# Reading an antibody interface, variant by variant

The target is a macroglobulin domain-containing protein from Bacteria candidate phyla.

Target sequence: MGVGVALLMLAAVASAQDGFRVTHTADRSNPGQTRINGTVFNDNRLDAVDVYVTAEALDASGKTVARGIAFVSPSIASGRSASFSATVPTMPGATSYRARVSSFRFGAGLQSP

Starting antibody Fv, with heavy (HC) and light (LC) chains each numbered sequentially: VH: QITLKESGPTLVKPTQTLTLTCTVSGFSLTKFFVHWIRQPPGKALEWLGVIMMAGTTFYNAAFMSRLTITKDNSKNQVVLTMNNMDPVDTATYYCARPLPGVLPLAYWGQGTLVTVSS VL: DIQMTQSPSSLSASVGDRVTITCKASQDIENAVAWYQQKPGKAPKLLIYDARRLHTGVPDRFSGSGYGTDFTFTISSLQPEDIATYFCQQGDLKVSTFGQGTKLEIK

The predicted pose of the binder on its target:
Amino acid sequence: MGVGVALLMLAAVASAQDGFRVTHTADRSNPGQTRINGTVFNDNRLDAVDVYVTAEALDASGKTVARGIAFVSPSIASGRSASFSATVPTMPGATSYRARVSSFRFGAGLQSP
Amino acid sequence: QITLKESGPTLVKPTQTLTLTCTVSGFSLTKFFVHWIRQPPGKALEWLGVIMMAGTTFYNAAFMSRLTITKDNSKNQVVLTMNNMDPVDTATYYCARPLPGVLPLAYWGQGTLVTVSS
Amino acid sequence: DIQMTQSPSSLSASVGDRVTITCKASQDIENAVAWYQQKPGKAPKLLIYDARRLHTGVPDRFSGSGYGTDFTFTISSLQPEDIATYFCQQGDLKVSTFGQGTKLEIK
């Protein structure tokens, strides 16, 4: 395993919810706005439809202080992935970021909760 | 630029089905949600439902048995259908769209008053 | 379903007064609250979202605060053009709920 692969593994934190894994990185280079770039992996056996990610800025106590929402894809086939980019307002108290699939449904009319 | 406009009948008899059309301009229905909200005269806003980019819908539980939201992306139209109308359903009906990347509803239609009476 | 209980239902104040309106959510919604101004015969206008973030072009006499279940909307110095009804809203991708509104009048 190379140094570059280890850095990528350290830069991404995945949340495994409802059969999705989400990886992300934060780009704070623009004043006032932080760009959260990442990938949603559909580990479900069904296609996912209308997939959204919510990216959140968290303070040191874990409270959400800002959020941004990204439309990921109209569809992510079973076993496939799609990239996303969300814009989150930069807040002085933000110490970390979290990204999660916040809405989807399964194909053929099955809906998430 | 960005506009939403509600159209349809302004008078409906009890038990009839209401059909309203929201015609949008300045954005694509493949890239934004559209919500329906109503407001009885002098009363609070009531959220009815939303249609997402690929057609997924969510409805207020109080209305979901008689409410359908559909859309035609190529015609820039979102359609509200509400069955079994009653005088208590008299309200101004709005369609609305969120800001890019956030949930609050920044763009609203002018609204259309629908009166339900014999 | 999340219920949003807004108070007071009506309020009368003088120009220059500090005005405070509250909204209570029936369950923890973090900071996912928005505030709207509605003038008679008009659609609502977004003022504040994420509890305290001002929408573009909104004067800074408007502010919001809160986290969890208890939220406050404040006008620091009431102006004549602020006569309106104000609504809070819990915002989510899939479900939305409005407070019952506060009618604000100038004495």
């Amino acid at each position: 395993m190379g140094v570059g692969v280890a850095l990528l593994m350290l830069a991404a934190v995945a949340s495994a919810q409802d059969g999705f894994r989400v990886t992300h990185t934060a780009d704070r280079s623009n004043p006032g706005q932080t760009r959260i770039n990442g990938t949603v992996f559909n580990d479900n056996r069904l296609d996912a439809v209308d997939v959204y990610v919510t990216a959140e800025a968290l303070d040191a106590s874990g409270k959400t202080v800002a959020r941004g929402i990204a439309f990921v894809s109209p569809s992510i086939a079973s076993g496939r992935s799609a990239s996303f980019s969300a814009t989150v307002p930069t807040m002085p108290g933000a110490t970390s970021y979290r990204a999660r699939v916040s809405s989807f449904r399964f194909g053929a009319g099955l809906q998430s909760p | 630029q960005i506009t939403l406009k509600e159209s349809g009948p302004t008078l409906v008899k009890p038990t009839q089905t209401l059909t309203l059309t929201c015609t949008v301009s300045g954005f694509s229905l493949t890239k934004f949600f559209v919500h329906w909200i109503r407001q009885p005269p002098g009363k609070a806003l009531e959220w009815l439902g939303v249609i997402m980019m690929a057609g997924t819908t969510f409805y207020n539980a109080a209305f979901m048995s008689r409410l359908t939201i559909t859309k035609d992306n190529s015609k820039n139209q979102v359609v509200l259908t509400m069955n079994n109308m009653d005088p208590v359903d008299t309200a101004t009906y709005y369609c609305a769209r969120p800001l890019p990347g956030v949930l609050p509803l920044a763009y609203w239609g002018q609204g259309t008053l629908v009166t339900v009476s014999s | 379903d999340i219920q949003m209980t807004q108070s007071p239902s009506s309020l009368s104040a003088s120009v220059g007064d500090r005005v405070t309106i509250t909204c209570k959510a029936s369950q923890d919604i973090e900071n996912a609250v928005a505030w709207y101004q509605q003038k008679p015969g008009k659609a609502p206008k977004l003022l504040i979202y994420d509890a305290r973030r001002l929408h573009t072009g909104v004067p800074d006499r408007f502010s919001g605060s809160g986290y969890g279940t208890d939220f406050t909307f404040t006008i620091s110095s009431l102006q004549p053009e602020d006569i309106a009804t104000y609504f809070c809203q819990q915002g989510d991708l899939k479900v939305s709920t409005f407070g019952q509104g506060t009618k604000l009048e100038i004495k």

All structures and binding effects here are computed predictions, not laboratory measurements.

## CDR-H2 beside target D50

Problem: HC M53 rests against target Y52 and F71, and both it and HC G55 hydrogen-bond to target D50 through their backbones. Is affinity likely to rise or fall with M to L at HC position 53 plus G to N at HC position 55?

Solution: Neither; predicted affinity holds, and the start remains the template. HC L53 keeps the aromatic contacts, while both backbone bonds disappear. New LC contacts with target T64 and S103 may compensate.

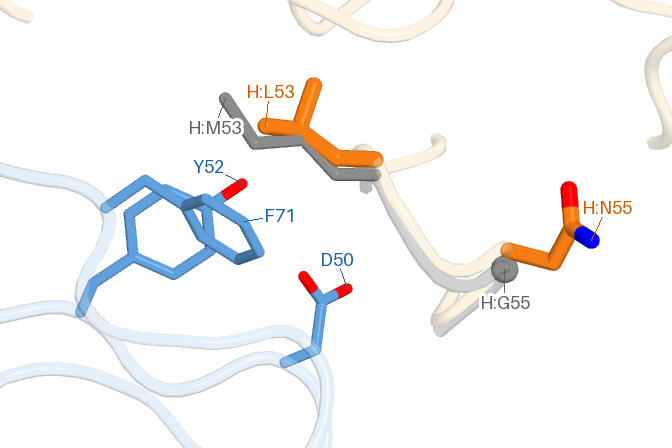
HC M to L at 53 and G to N at 55 near target D50, Y52 and F71, with old side chains gray, new ones orange and target residues blue. Throughout, dashed lines are the polar contacts of just the one model drawn; some don't hold up in repeat predictions, and the text doesn't count them.

## The light chain and CDR-H3

Problem: LC A32 grazes target R67, and LC R53 lies against target P89. How is binding affected by A to R at LC position 32 with R to W at LC position 53?

Solution: Very negatively, in the prediction, so the template stays. No reliable bound arrangement emerges. An arginine beside target R67 could repel it, but the bulky tryptophan may also be responsible.

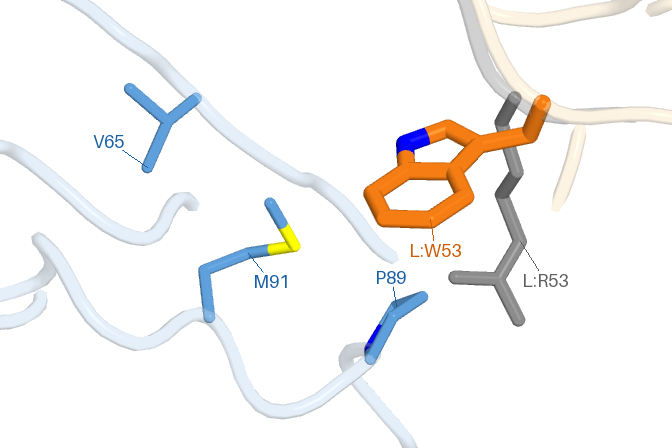
LC R to W at 53, with target V65, P89 and M91.

Problem: HC G101 shares a backbone-to-backbone hydrogen bond with target I69. In what direction, if any, would G to P at HC position 101 move binding?

Solution: Predicted binding moves sharply downward, and the variant is dropped. Its placement is uncertain. Proline lacks an amide hydrogen and restricts the backbone, so it probably disrupts this pairing with the target strand.

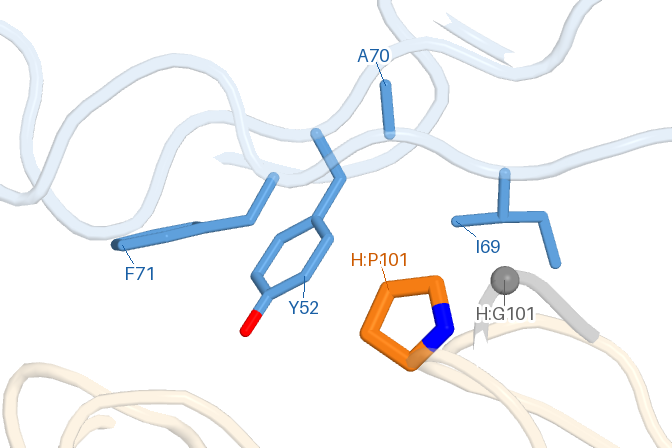
HC G to P at 101, laid onto the template's pose, with target Y52, I69 and F71.

## The heavy-chain loops

Problem: HC A54 touches target P74, and its backbone bonds to target D50. After A to K at HC position 54, does binding go down?

Solution: Yes, predicted binding goes down, so alanine stays. The lysine trades those contacts for target F71, while target D50 also loses its packing with HC M52 and its bond to the HC T56 backbone. The long side chain seems to unsettle the loop.

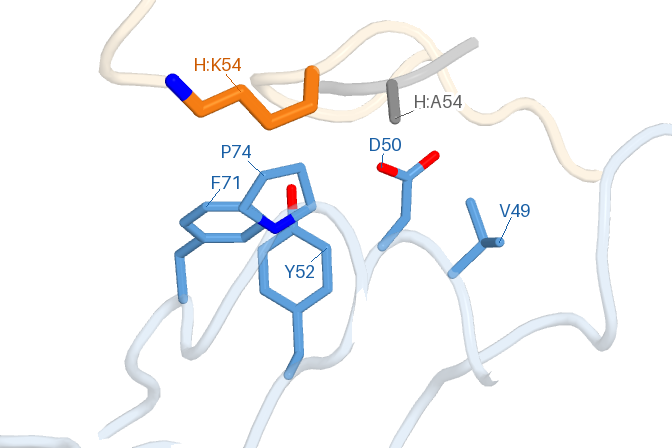
HC A to K at 54, with target D50, F71 and P74.

Problem: HC G101 bonds to target I69, HC L103 leans on that isoleucine, and LC R52 skims target M91. Is there any binding penalty from G to L at HC position 101, L to M at HC position 103 and R to G at LC position 52?

Solution: Yes, a large predicted penalty, and none is kept. The complex cannot be modelled with confidence. Losing the flexible glycine is a plausible cause, given the proline result, but the three effects cannot be separated.

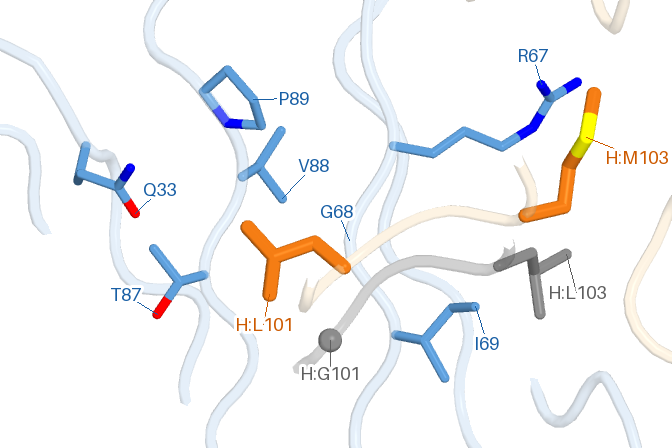
HC G to L at 101 and L to M at 103, with target R67, G68 and I69.

Problem: HC T57 has no lasting target contact, and HC F58 only brushes target S103. Do T to N at HC position 57 and F to Y at HC position 58 make the binder stickier?

Solution: Yes, it is predicted to be stickier and becomes the template. HC N57 stays unengaged, and HC Y58 lightly meets target S103 and F104. The benefit may be indirect: the HC M53 backbone gains a bond to target Y52, and LC K94 reaches target S103.

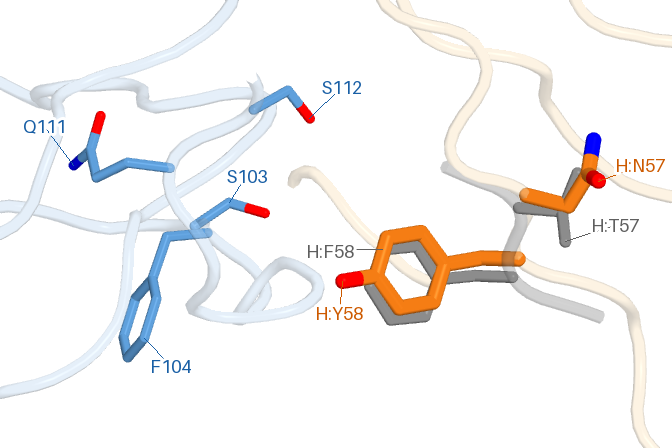
HC T to N at 57 and F to Y at 58, with target S103 and F104.

Problem: HC M53 now makes backbone bonds to target D50 and Y52 while resting on target Y52 and F71. Assess whether M to N at HC position 53 is likely to gain or lose affinity.

Solution: It is predicted to gain affinity, and the template takes it. HC N53 touches and hydrogen-bonds to target Y52, and HC Y58 bonds to target S103. A short amide apparently suits the partly polar tyrosine, even though some packing is lost.

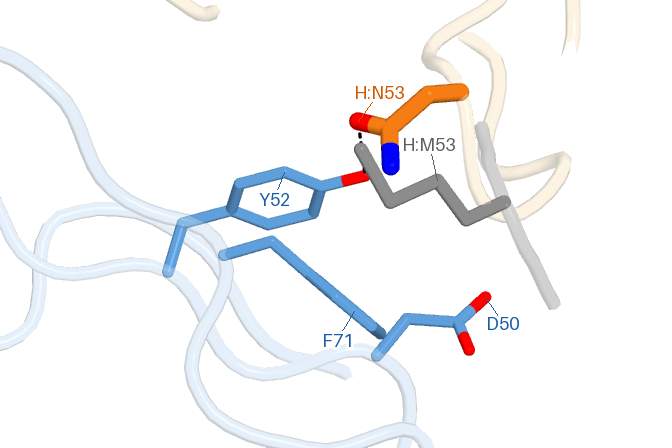
HC M to N at 53, with target D50, Y52 and F71.

## Around target R67

Problem: HC A54 contacts target D50, Y52 and F71. LC E30 forms salt bridges with target R67 and R98, and LC D50 with target R67. How is binding affected by A to H at HC position 54, E to Y at LC position 30 and D to Q at LC position 50?

Solution: Predicted binding suffers greatly, and the template is unchanged. No dependable structure results. Removing both acids likely leaves target R67 without charge partners, although the larger histidine could contribute.

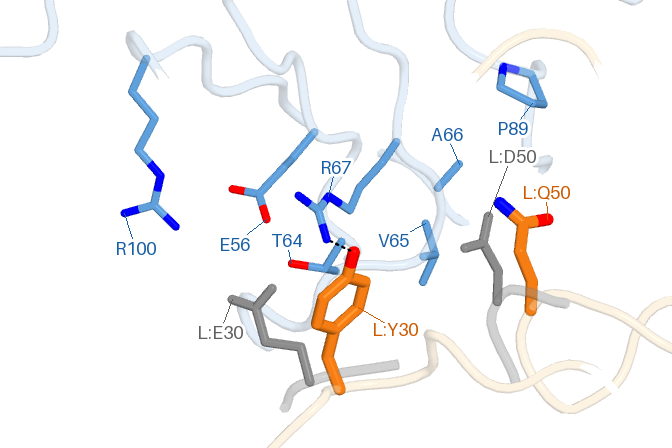
LC E to Y at 30 and D to Q at 50, with target E56, T64 and R67.

Problem: LC G91 makes no consistent contact with the target. Which way, if any, would G to E at LC position 91 move binding?

Solution: Upward, by prediction, and this variant becomes the template. LC E91 forms a salt bridge with target R67, and LC E30 settles against target T64. Glutamate probably supplies the reach and opposite charge that glycine lacks.

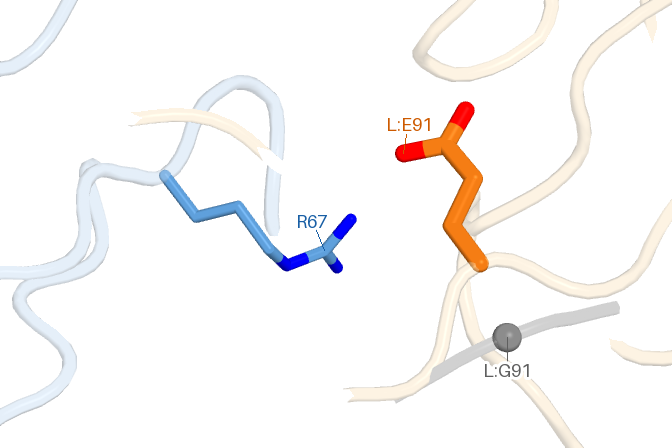
LC G to E at 91, with target R67.

## CDR-H1 and the base of CDR-H3

Problem: Neither HC P98 nor HC A106 steadily touches the target. After P to N at HC position 98 and A to G at HC position 106, does binding go down?

Solution: No, predicted binding stays about level, and the template is retained. The new residues are equally unengaged, which may explain why little changes.

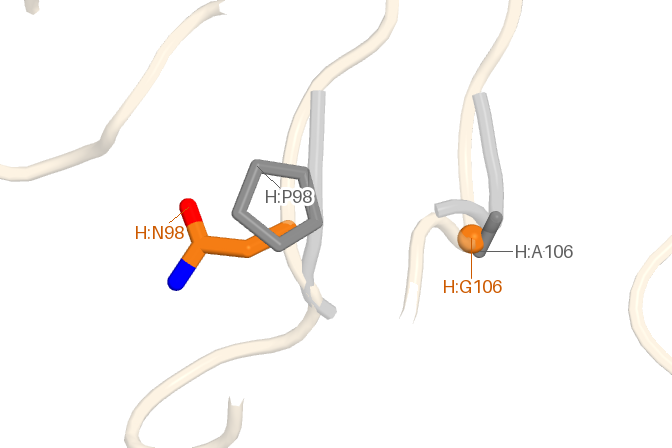
HC P to N at 98 and A to G at 106, with no target residue near enough to draw.

Problem: HC F33 sits against target Y52, while HC N57 and HC A106 lack stable contacts. Is there any penalty from F to P at HC position 33, N to T at HC position 57 and A to G at HC position 106?

Solution: None; the prediction is a bonus, and all three enter the template. HC P33 hardly reaches target Y52, but HC M52 and HC N53 regain contact with target D50, and HC N53 meets target F71, as HC A54 gives up contacts. Removing the aromatic ring may let CDR-H2 resettle, though no single mutation can take the credit.

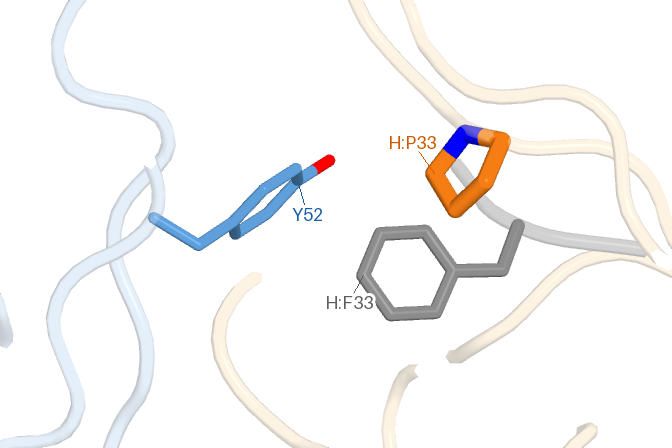
HC F to P at 33, with target Y52.

## CDR-H2 between target Y52 and R105

Problem: HC T56 nestles against target D50 and R105, hydrogen-bonding to both through its side chain and to the aspartate through its backbone. Does T to N at HC position 56 make the binder stickier?

Solution: No, it is predicted to be less sticky, so threonine stays. HC N56 keeps the packing and backbone bond, but its side chain bonds to the backbone of target V49 instead. New neighbouring contacts with target R105 apparently cannot replace the hydroxyl's bonds.

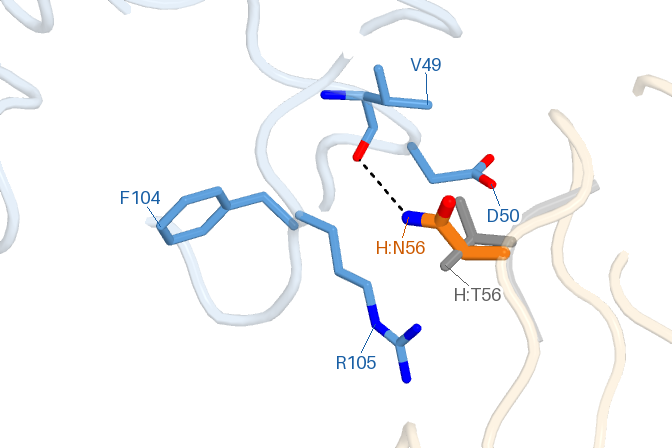
HC T to N at 56, with target V49, D50 and R105.

Problem: HC M52 touches target D50 and Y52, HC N53 bonds to both and touches target F71, and LC R53 meets target P89. Is affinity likely to rise or fall with M to L at HC position 52, N to R at HC position 53 and R to I at LC position 53?

Solution: It is predicted to fall steeply, and the variant is set aside. Packing survives at all three positions, but the hydrogen bonds from HC position 53 to target Y52 and from LC E30 to target T64 vanish. These losses may contribute, though the contacts do not fully explain so large a drop.

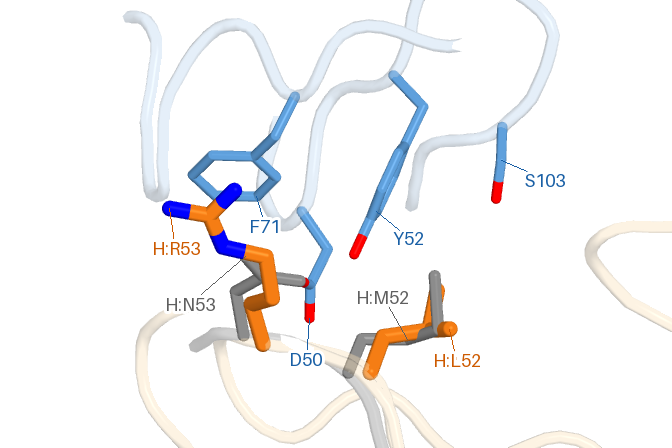
HC M to L at 52 and N to R at 53, with target D50, Y52 and F71.

Problem: The template's HC T56 still offers its hydroxyl to target D50 and R105. How is binding affected by T to W at HC position 56?

Solution: The computed effect is strongly negative, and the template stands. HC W56 retains the packing and backbone bond but, like asparagine, loses both side-chain bonds. A bulky ring between charged residues probably adds to the cost.

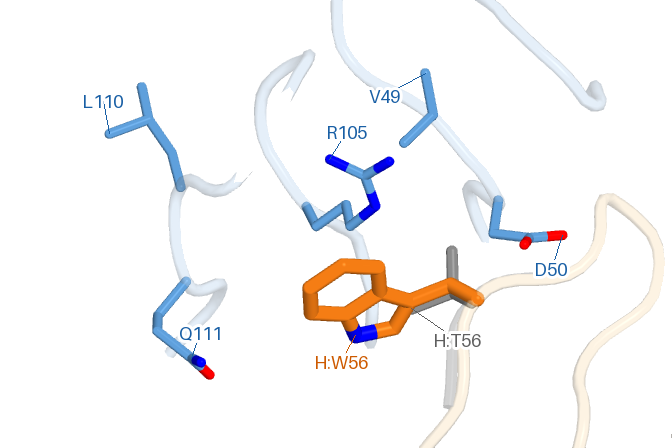
HC T to W at 56, with target V49, D50 and R105.

Problem: HC N53 engages target D50, Y52 and F71, while HC V102 only skirts target R67 and I69. In what direction would N to R at HC position 53 with V to E at HC position 102 move binding?

Solution: Far downward, in the prediction, so neither is carried forward. HC R53 keeps only target F71, and HC E102 forms no salt bridge with target R67. Arginine is the suspect because both variants carrying it here fare badly, but it is never tested alone.

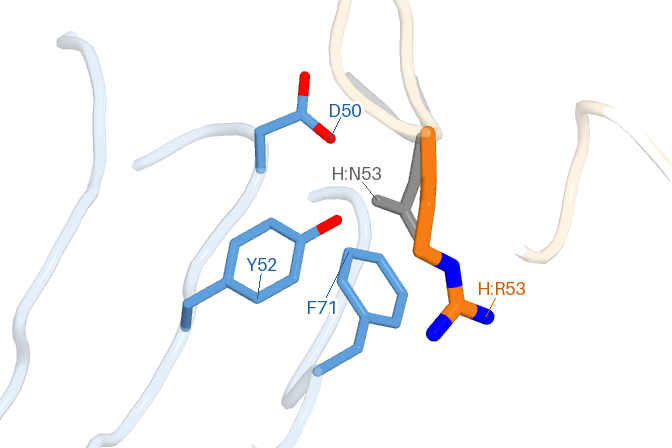
HC N to R at 53, with target D50, Y52 and F71.

## The whole interface

The best design is predicted to bind far better than the start, with a confidently modelled interface. It carries F to P at position 33, M to N at 53, F to Y at 58 and A to G at 106 in the HC, plus G to E at LC position 91. HC position 57 is back to threonine.

Final sequence: VH: QITLKESGPTLVKPTQTLTLTCTVSGFSLTKFPVHWIRQPPGKALEWLGVIMNAGTTYYNAAFMSRLTITKDNSKNQVVLTMNNMDPVDTATYYCARPLPGVLPLGYWGQGTLVTVSS VL: DIQMTQSPSSLSASVGDRVTITCKASQDIENAVAWYQQKPGKAPKLLIYDARRLHTGVPDRFSGSGYGTDFTFTISSLQPEDIATYFCQQEDLKVSTFGQGTKLEIK

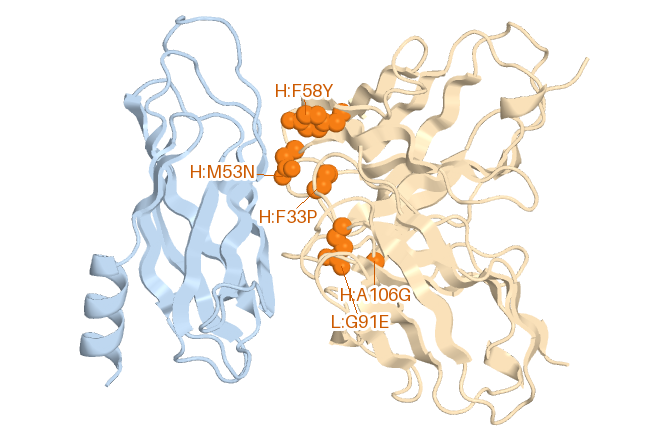
The final complex, with the target pale blue, the binder pale orange and side chains that differ from the start as orange spheres.

The predictions favor a CDR-H2 whose backbone wraps target D50, with a short amide at HC 53 for target Y52, a small residue at HC 54, and threonine at HC 56 to link target D50 and R105. HC P33 and HC Y58, which ends up bonded to the backbone of target F104, are supported only in combination with other mutations. Along target I69, the predictions favor glycine at HC 101, with hydrophobic HC L103 alongside.

Target R67 appears to want acidic partners. LC E30 and LC D50 bridge to it, and LC E91 helps when introduced, although its bridge is not among the final model's contacts.

Avoid proline at HC 101, lysine at HC 54, and asparagine or tryptophan at HC 56. On the weaker evidence of combined mutations, also avoid arginine at HC 53, and avoid adding positive charge or removing acids near target R67.